# Mutations in a minibinder against a DUF4828 domain-containing protein

The target was a DUF4828 domain-containing protein from Ligilactobacillus faecis.

Target sequence: MKQNGWLNNLSQTLFSHVIKLKKQKAIQVALPSIYIGTWRFTDELSKRKHSLEITPDLHILIDHRELAGQVQILTEKELVFLDGYGYQLRVDAVDGQPISVYDEADNRVYELEHT

Starting binder: MRTIRIRGVPKGVSKREIRRIFRRFWLETGMYFSLSLEDGVLDVYYDEDPEDEEFYEKVLEELEEELRELFEEVEAEQ

Folding the sequences together gives this model.
């Protein structure tokens, strides 16, 4: 079926744009790259601190351990990652800066601090 | 290697909720657990050699406790 049969419209948006945008030089799409980097977040209940790293290949590492999964949505406002356990991580960005991550597995939002 | 076996798992228990527990334990410990659930028998697997056996045993005790709490909660809904 053509509707939704092309997966989530995410691949339609990402892949067709990525392919064509490689030809437009001014398009070094910096906005998705705002998610590349390393942050820290704290579980205020346990007082444990964690690191979050997102690589240029969009792999996610928490505390230097790779979380298996894949990016499902990538926009200027959010990056949504589906992990191998079936739960989402959503990194929210404001003004080009990641500010929080929602972890569906524990239903909590963590504030991100850039490192 | 199998680390935990629980028999008599309620029919209403979903693998998704078990995996949610595993995912939370991964965040706190770095330990990746997997499962099989057939005919009311849950097997939990872990395929690495632990560096800190005391910590590992404590994690297993906590994991089994959380699994049992989930199962009791599901049974109470019946």
């Amino acid at each position: 079926m053509k509707q939704n049969g092309w997966l989530n419209n995410l691949s339609q948006t990402l892949f067709s744009h990525v392919i064509k945008l490689k030809k437009q030089k001014a398009i070094q799409v910096a906005l998705p790259s705002i998610y590349i980097g390393t942050w820290r977040f704290t579980d205020e209940l346990s007082k444990r601190k964690h690191s979050l790293e997102i690589t240029p290949d969009l792999h996610i590492l928490i505390d230097h351990r790779e979380l298996a999964g894949q990016v499902q949505i990538l926009t200027e406002k959010e990056l949504v990652f589906l992990d191998g356990y079936g739960y989402q991580l959503r990194v929210d960005a404001v003004d080009g800066q990641p500010i929080s991550v929602y972890d569906e597995a524990d239903n909590r939002v963590y504030e991100l601090e850039h490192t | 290697m199998r680390t935990i076996r629980i028999r008599g798992v309620p029919k209403g228990v979903s693998k998704r909720e078990i995996r949610r527990i595993f995912r939370r334990f991964w965040l706190e410990t770095g330990m990746y657990f997997s499962l099989s659930l057939e005919d009311g028998v849950l097997d939990v697997y872990y395929d690495e050699d632990p560096e800190d056996e005391e910590f590992y045993e404590k994690v297993l005790e906590e994991l089994e406790e959380e699994l049992r709490e989930l199962f009791e909660e599901v049974e109470a809904e019946q």

All structures were modelled, so every effect on binding is a prediction, not a measurement.

## Leu27 to Ile

Binder Leu27, in the first helix, lay against target His50 and Ile62, with its backbone hydrogen-bonded to Arg65. The Ile variant ranked worse than the starting design, which remained the incumbent, or best so far. Its placement was uncertain, leaving the cause unclear.

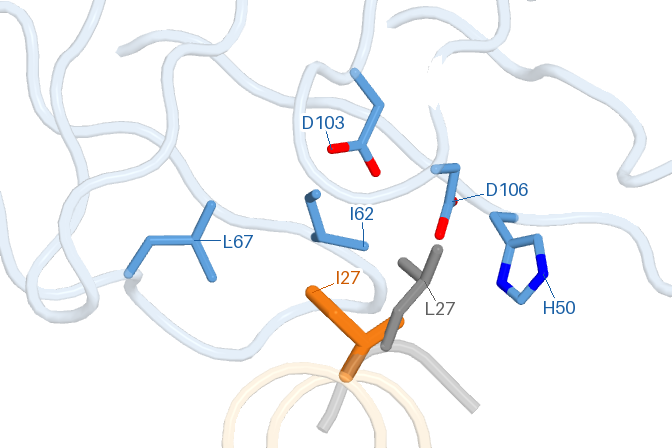
Leu27 to Ile near target His50, Ile62 and Leu67, with the old side chain gray, the new one orange and target residues blue. Each close-up shows one of several predicted models, with close polar atoms joined by dashes; the text goes by what most predictions agree on, which may be fewer bonds.

## Arg23 to Gln and Gly30 to Tyr

Binder Arg23 formed salt bridges with target Asp83 and Asp103 and contacted Leu67, Tyr85 and Ala105, while loop residue Gly30 grazed target Arg65. The variant ranked far worse and could not be placed reliably. Neutral Gln cannot form salt bridges, but the bulky Tyr may also have contributed.

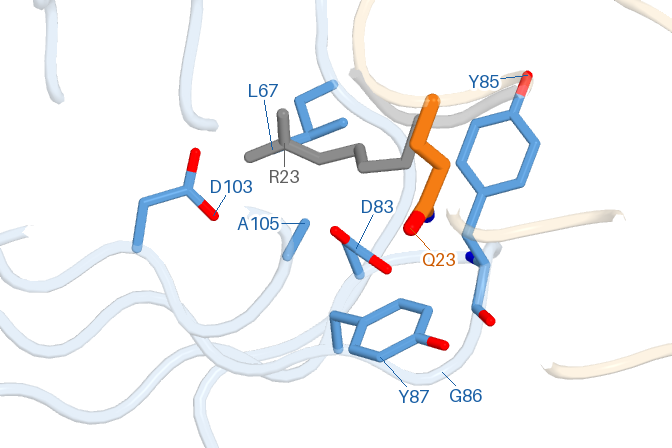
Arg23 to Gln, overlaid on the earlier pose, near target Asp83 and Asp103.

## Arg20 to Val

Binder Arg20 rested against target Tyr87 and Ala105 and hydrogen-bonded to the backbone of Glu104 and Ala105. Val was predicted to destabilize the complex greatly, and no dependable pose emerged. It probably lacked the reach and hydrogen-bond donors to engage that target loop.

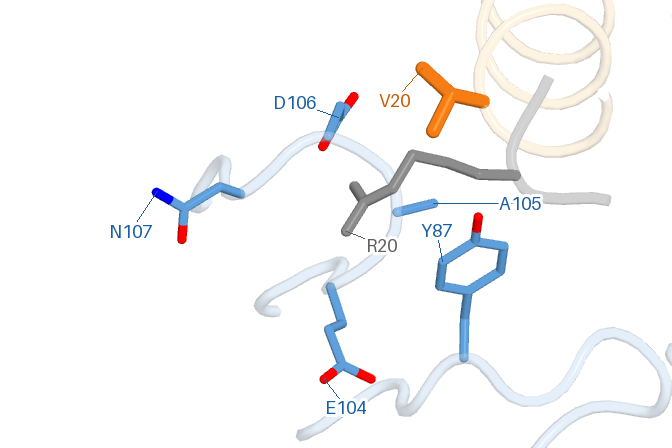
Arg20 to Val near target Tyr87, Glu104 and Ala105.

## Glu28 to Asp

Binder Glu28 made a salt bridge and a backbone hydrogen bond with target Arg48, but sat near the like-charged Asp43. With Asp the modelled interface improved, and this variant became the incumbent. The shorter acid lost the salt bridge while keeping the hydrogen bond and the unfavorable neighbor, so the contacts did not explain the gain.

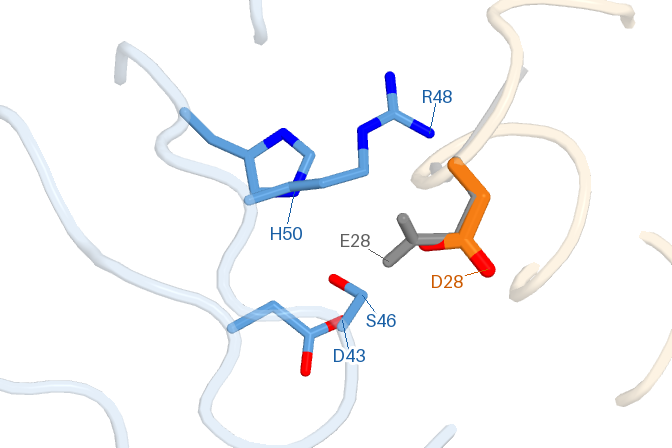
Glu28 to Asp near target Asp43 and Arg48.

## Arg16 to Gln

Binder Arg16 formed a salt bridge with target Glu104, hydrogen-bonded to the Gly86 backbone, and met Tyr87 through both packing and its own backbone. The Gln variant ranked far worse, with no reliable placement. The loss of charge and length was a likely cause.

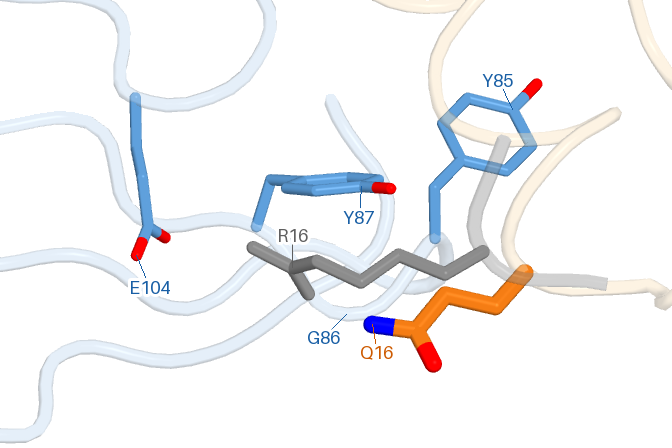
Arg16 to Gln near target Gly86, Tyr87 and Glu104.

## Lys15 to Glu and Glu17 to Gln

In the binder's first helix, Lys15 had no persistent target contact and Glu17 only brushed target Tyr87. The pair ranked better and was carried forward. Contacts at both positions stayed the same, offering no explanation and no way to credit either mutation.

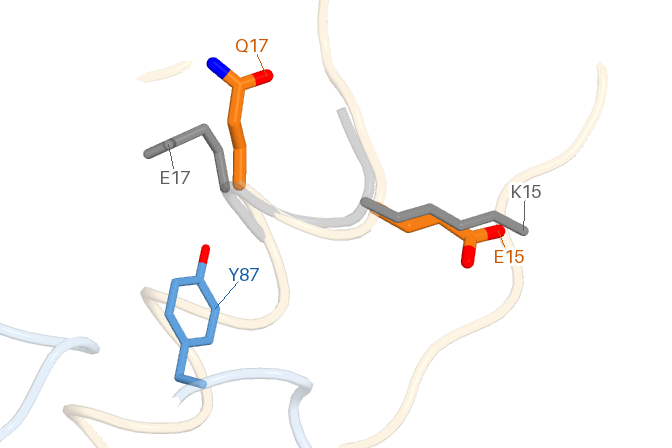
Glu17 to Gln and Lys15 to Glu, with target Tyr87.

## Arg20 to Lys and Phe22 to Leu

Binder Arg20 still engaged target Tyr87, Glu104 and Ala105, and Phe22 lay against target Tyr85. The modelled interface deteriorated sharply. Lys kept the packing and bonded to Tyr87 through its backbone, but lost the hydrogen bonds to Glu104 and Ala105; Leu still reached Tyr85. Losing either the guanidinium group or the aromatic ring could have mattered.

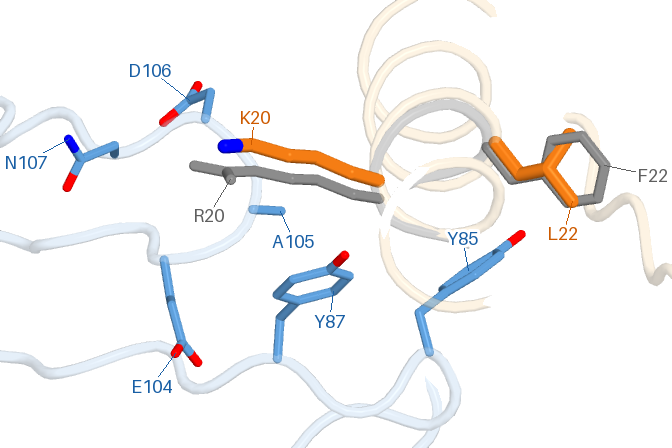
Arg20 to Lys and Phe22 to Leu near target Tyr85, Tyr87, Glu104 and Ala105.

## Leu27 to Ile with Glu15, Gln17 and Asp28 present

In this incumbent, binder Leu27 contacted target His50. Ile ranked far worse. It lay against target Ile62 and Leu67 instead and made a backbone hydrogen bond to Arg65, while binder Trp26 lost its Ile62 contact and its own backbone bond to Arg65. The β-branched side chain may have unsettled its neighbor in this background.

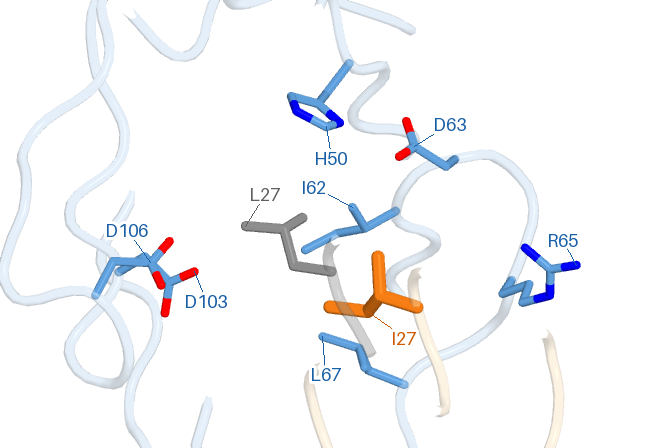
Leu27 to Ile near target His50, Ile62, Arg65 and Leu67.

## Phe33 to Tyr

Phe33, in a binder loop, made only glancing contact with target Tyr85. Tyr was predicted to destabilize the complex severely, and its pose was uncertain. So marginal a contact did not account for the effect of one added hydroxyl.

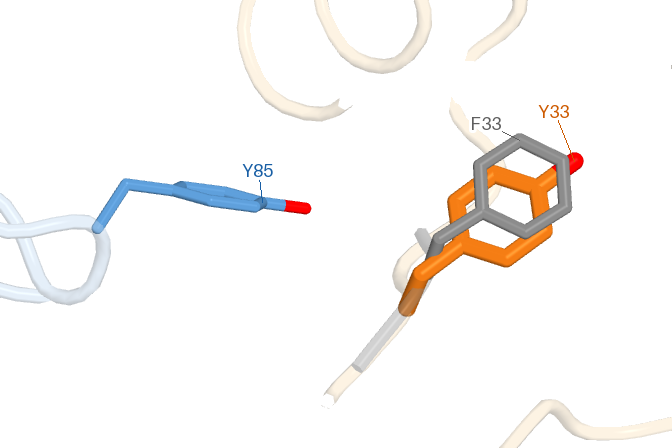
Phe33 to Tyr near target Tyr85.

## Arg20 to Lys and Arg24 to Ala

Binder Arg20 hydrogen-bonded to the backbone of target Glu104 and Ala105, and Arg24, one helical turn along, contacted Ala105 and Asp106. This variant ranked far worse and had no trustworthy placement. Together the mutations probably loosened the hold on this acidic loop, though their effects could not be separated.

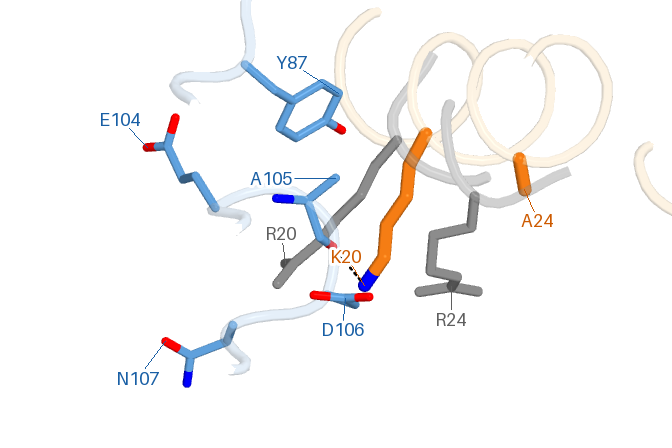
Arg20 to Lys and Arg24 to Ala near target Glu104, Ala105 and Asp106.

## Glu48 to Asp

Binder Glu48 occupied a loop with no lasting target contact. The Asp variant ranked worse. It also stayed clear of the target, so the contacts suggested no cause.

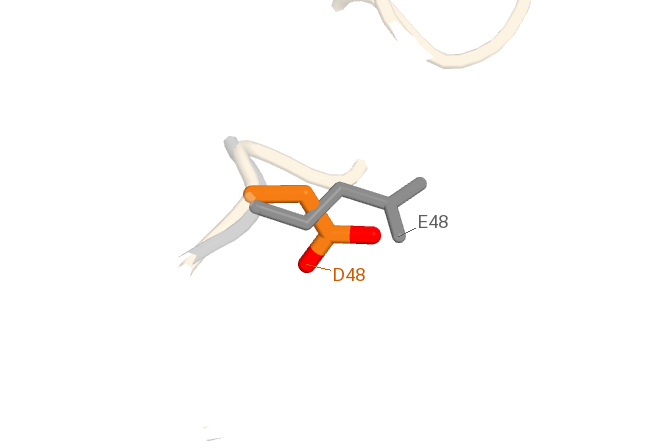
Glu48 to Asp, with no target residue close enough to draw.

## Arg16 to Leu and Asp28 to Arg

Binder Arg16 engaged target Gly86, Tyr87 and Glu104, while Asp28 lay near target Asp43 and bonded through its backbone to Arg48. The modelled interface deteriorated greatly.

The binder shifted and Leu16 made no sustained contact. Arg28 formed backbone hydrogen bonds to target Asp106 and Tyr110 but pressed against the like-charged Arg108. Binder Arg23 gained target Tyr87, whereas Arg20 lost Ala105 and Phe22 lost Tyr85. Both the missing Arg16 contacts and the new repulsion were plausible causes.

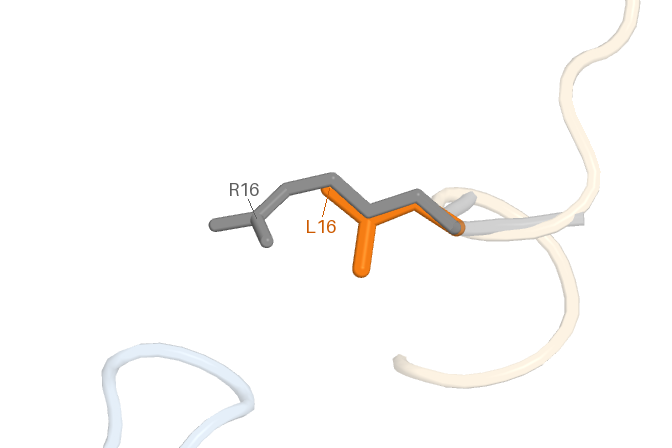
Arg16 to Leu, with the old binder overlaid on the new pose and no target residue close enough to draw.

## Arg20 to Gln

Binder Arg20 contacted target Tyr87 and hydrogen-bonded to the backbone of Glu104 and Ala105. Gln ranked far worse, although it kept the packing and the Ala105 bond. It lost the Glu104 bond and the positive charge, suggesting that this loop favored arginine's long, charged side chain.

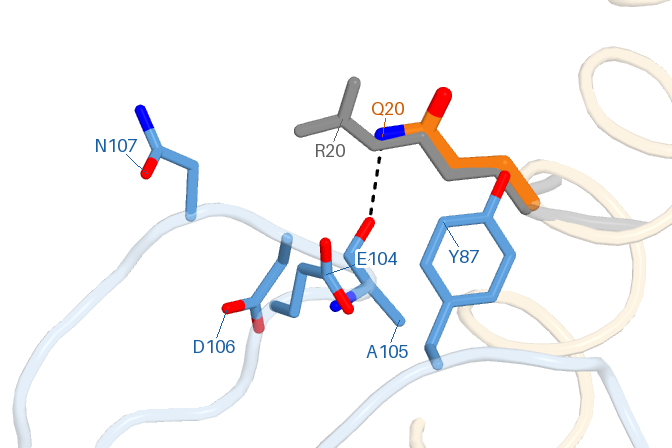
Arg20 to Gln near target Tyr87, Glu104 and Ala105.

## Leu35 to Phe

Leu35, on the binder's second strand, had no regular contact with the target. Phe was predicted to stabilize the complex and joined the incumbent. It made no regular contact either, so any benefit was presumably indirect, perhaps through packing within the binder.

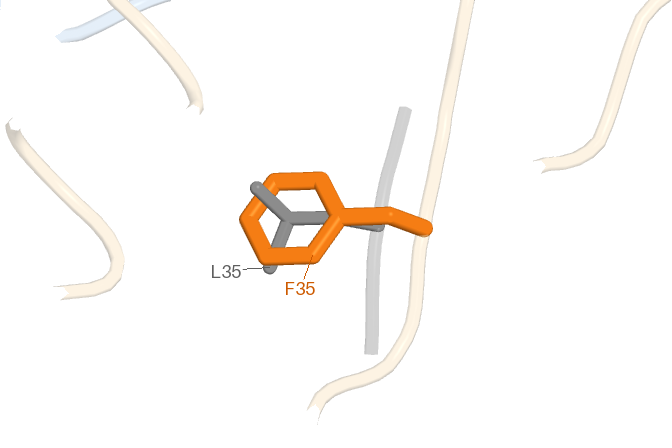
Leu35 to Phe, with no target residue close enough to draw.

## Leu27 to Ile and Glu65 to Ala

Binder Leu27 lay against target His50 and Ile62, while Glu65, in the binder's second helix, had no consistent target contact. The variant ranked better and became the incumbent.

The pose shifted, with Ile27 meeting target Ile62 and Leu67 and bonding through its backbone to Arg65; Ala65 stayed off the interface. Binder Trp26 lost target Ile62 but gained a hydrogen bond to the Glu66 backbone. Target Ala105 lost its hydrogen bond from Arg20 and its contact with Arg24. Because Ile27 alone had ranked lower before, the gain may have come from Ala65 or depended on the Phe35 background.

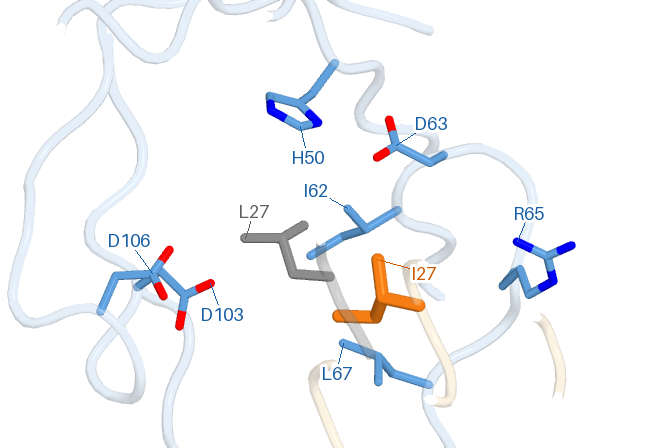
Leu27 to Ile near target His50, Ile62, Arg65 and Leu67.

## Arg16 to Thr and Arg23 to His

Binder Arg16 formed a salt bridge with target Glu104, and Arg23 with Asp83 and Asp103; both contacted Tyr87. The variant ranked far worse and lacked a credible pose. Short Thr and largely neutral His were unlikely to preserve those charge pairs.

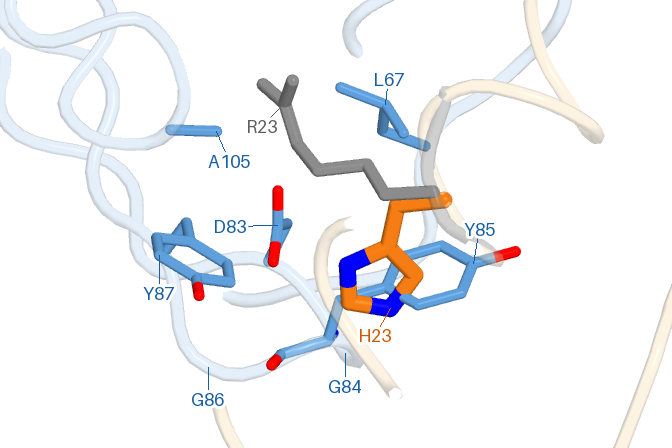
Arg23 to His, overlaid on the earlier pose, near target Asp83, Tyr85 and Tyr87.

## Arg23 to Gln and Asp28 to Asn

Binder Arg23 paired with target Asp83 and Asp103, whereas Asp28 now only skimmed target Arg65. The mutations were predicted to destabilize the complex greatly, and placement was unreliable. Losing the Arg23 salt bridges was the likelier cause, although that mutation was never tested alone.

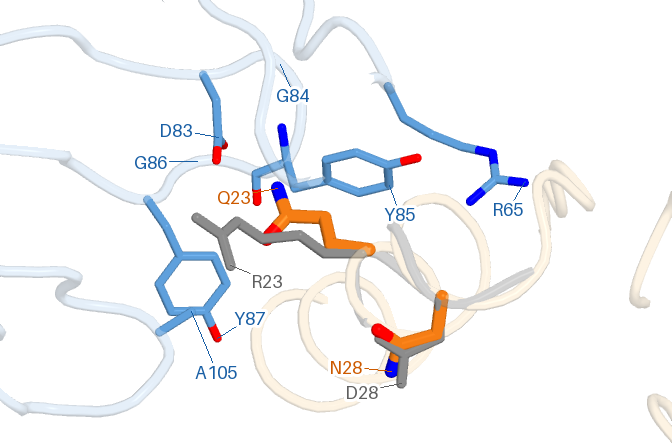
Arg23 to Gln and Asp28 to Asn, overlaid on the earlier pose, near target Arg65, Asp83 and Tyr85.

## Arg16 to Pro

Binder Arg16 retained its contacts with target Gly86, Tyr87 and Glu104. Pro ranked far worse, with no well-defined pose. Like the other replacements here it removed the long, charged side chain, and it may also have strained the helix.

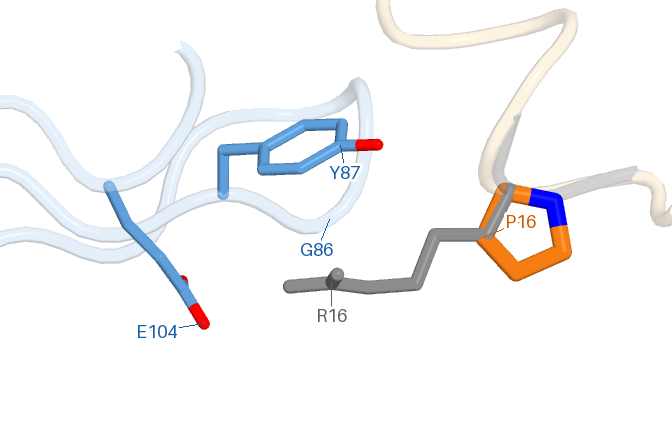
Arg16 to Pro, overlaid on the earlier pose, near target Gly86, Tyr87 and Glu104.

## Final design and target preferences

The best design carried Lys15 to Glu, Glu17 to Gln, Leu27 to Ile, Glu28 to Asp, Leu35 to Phe and Glu65 to Ala. It ranked far better than the start, and its interface was predicted with confidence.

Final binder: MRTIRIRGVPKGVSERQIRRIFRRFWIDTGMYFSFSLEDGVLDVYYDEDPEDEEFYEKVLEELEAELRELFEEVEAEQ

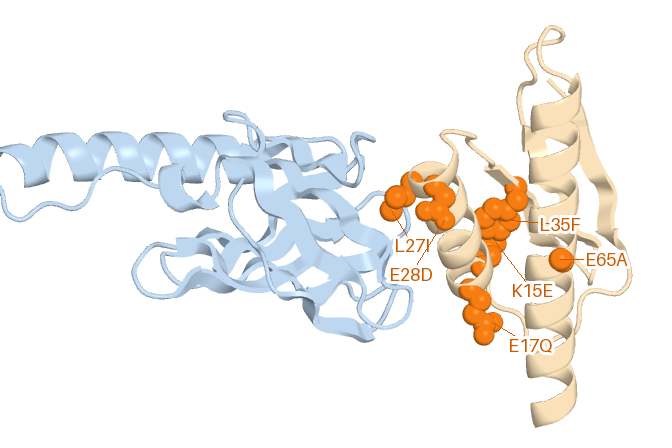
The final complex, with the target pale blue, the binder pale orange and the side chains that differ from the start as orange spheres.

The predictions favored an arginine-rich helix face over the target's acidic residues and tyrosines. Binder Arg16 paired with target Glu104 and engaged Gly86 and Tyr87; Arg20 covered Tyr87 and Ala105; and Arg23 bridged Asp83 and Asp103 amid Leu67, Tyr85, Tyr87 and Ala105. Single mutations supported arginine at 16 and 20, while the evidence at 23 came from pairs. Binder Arg19, never varied, contacted target Tyr85 and hydrogen-bonded to its backbone.

Further along, the models placed the binder's aromatic Trp26 against target Arg65 and Tyr85, and its aliphatic Ile27 against Ile62 and Leu67, although Ile was favored only in context. They preferred Asp to Glu at binder position 28 and, away from the interface, Phe at 35 and Glu at 48. They argued against Tyr at 33 and, above all, against shortening or neutralizing the arginines at 16, 20 and 23.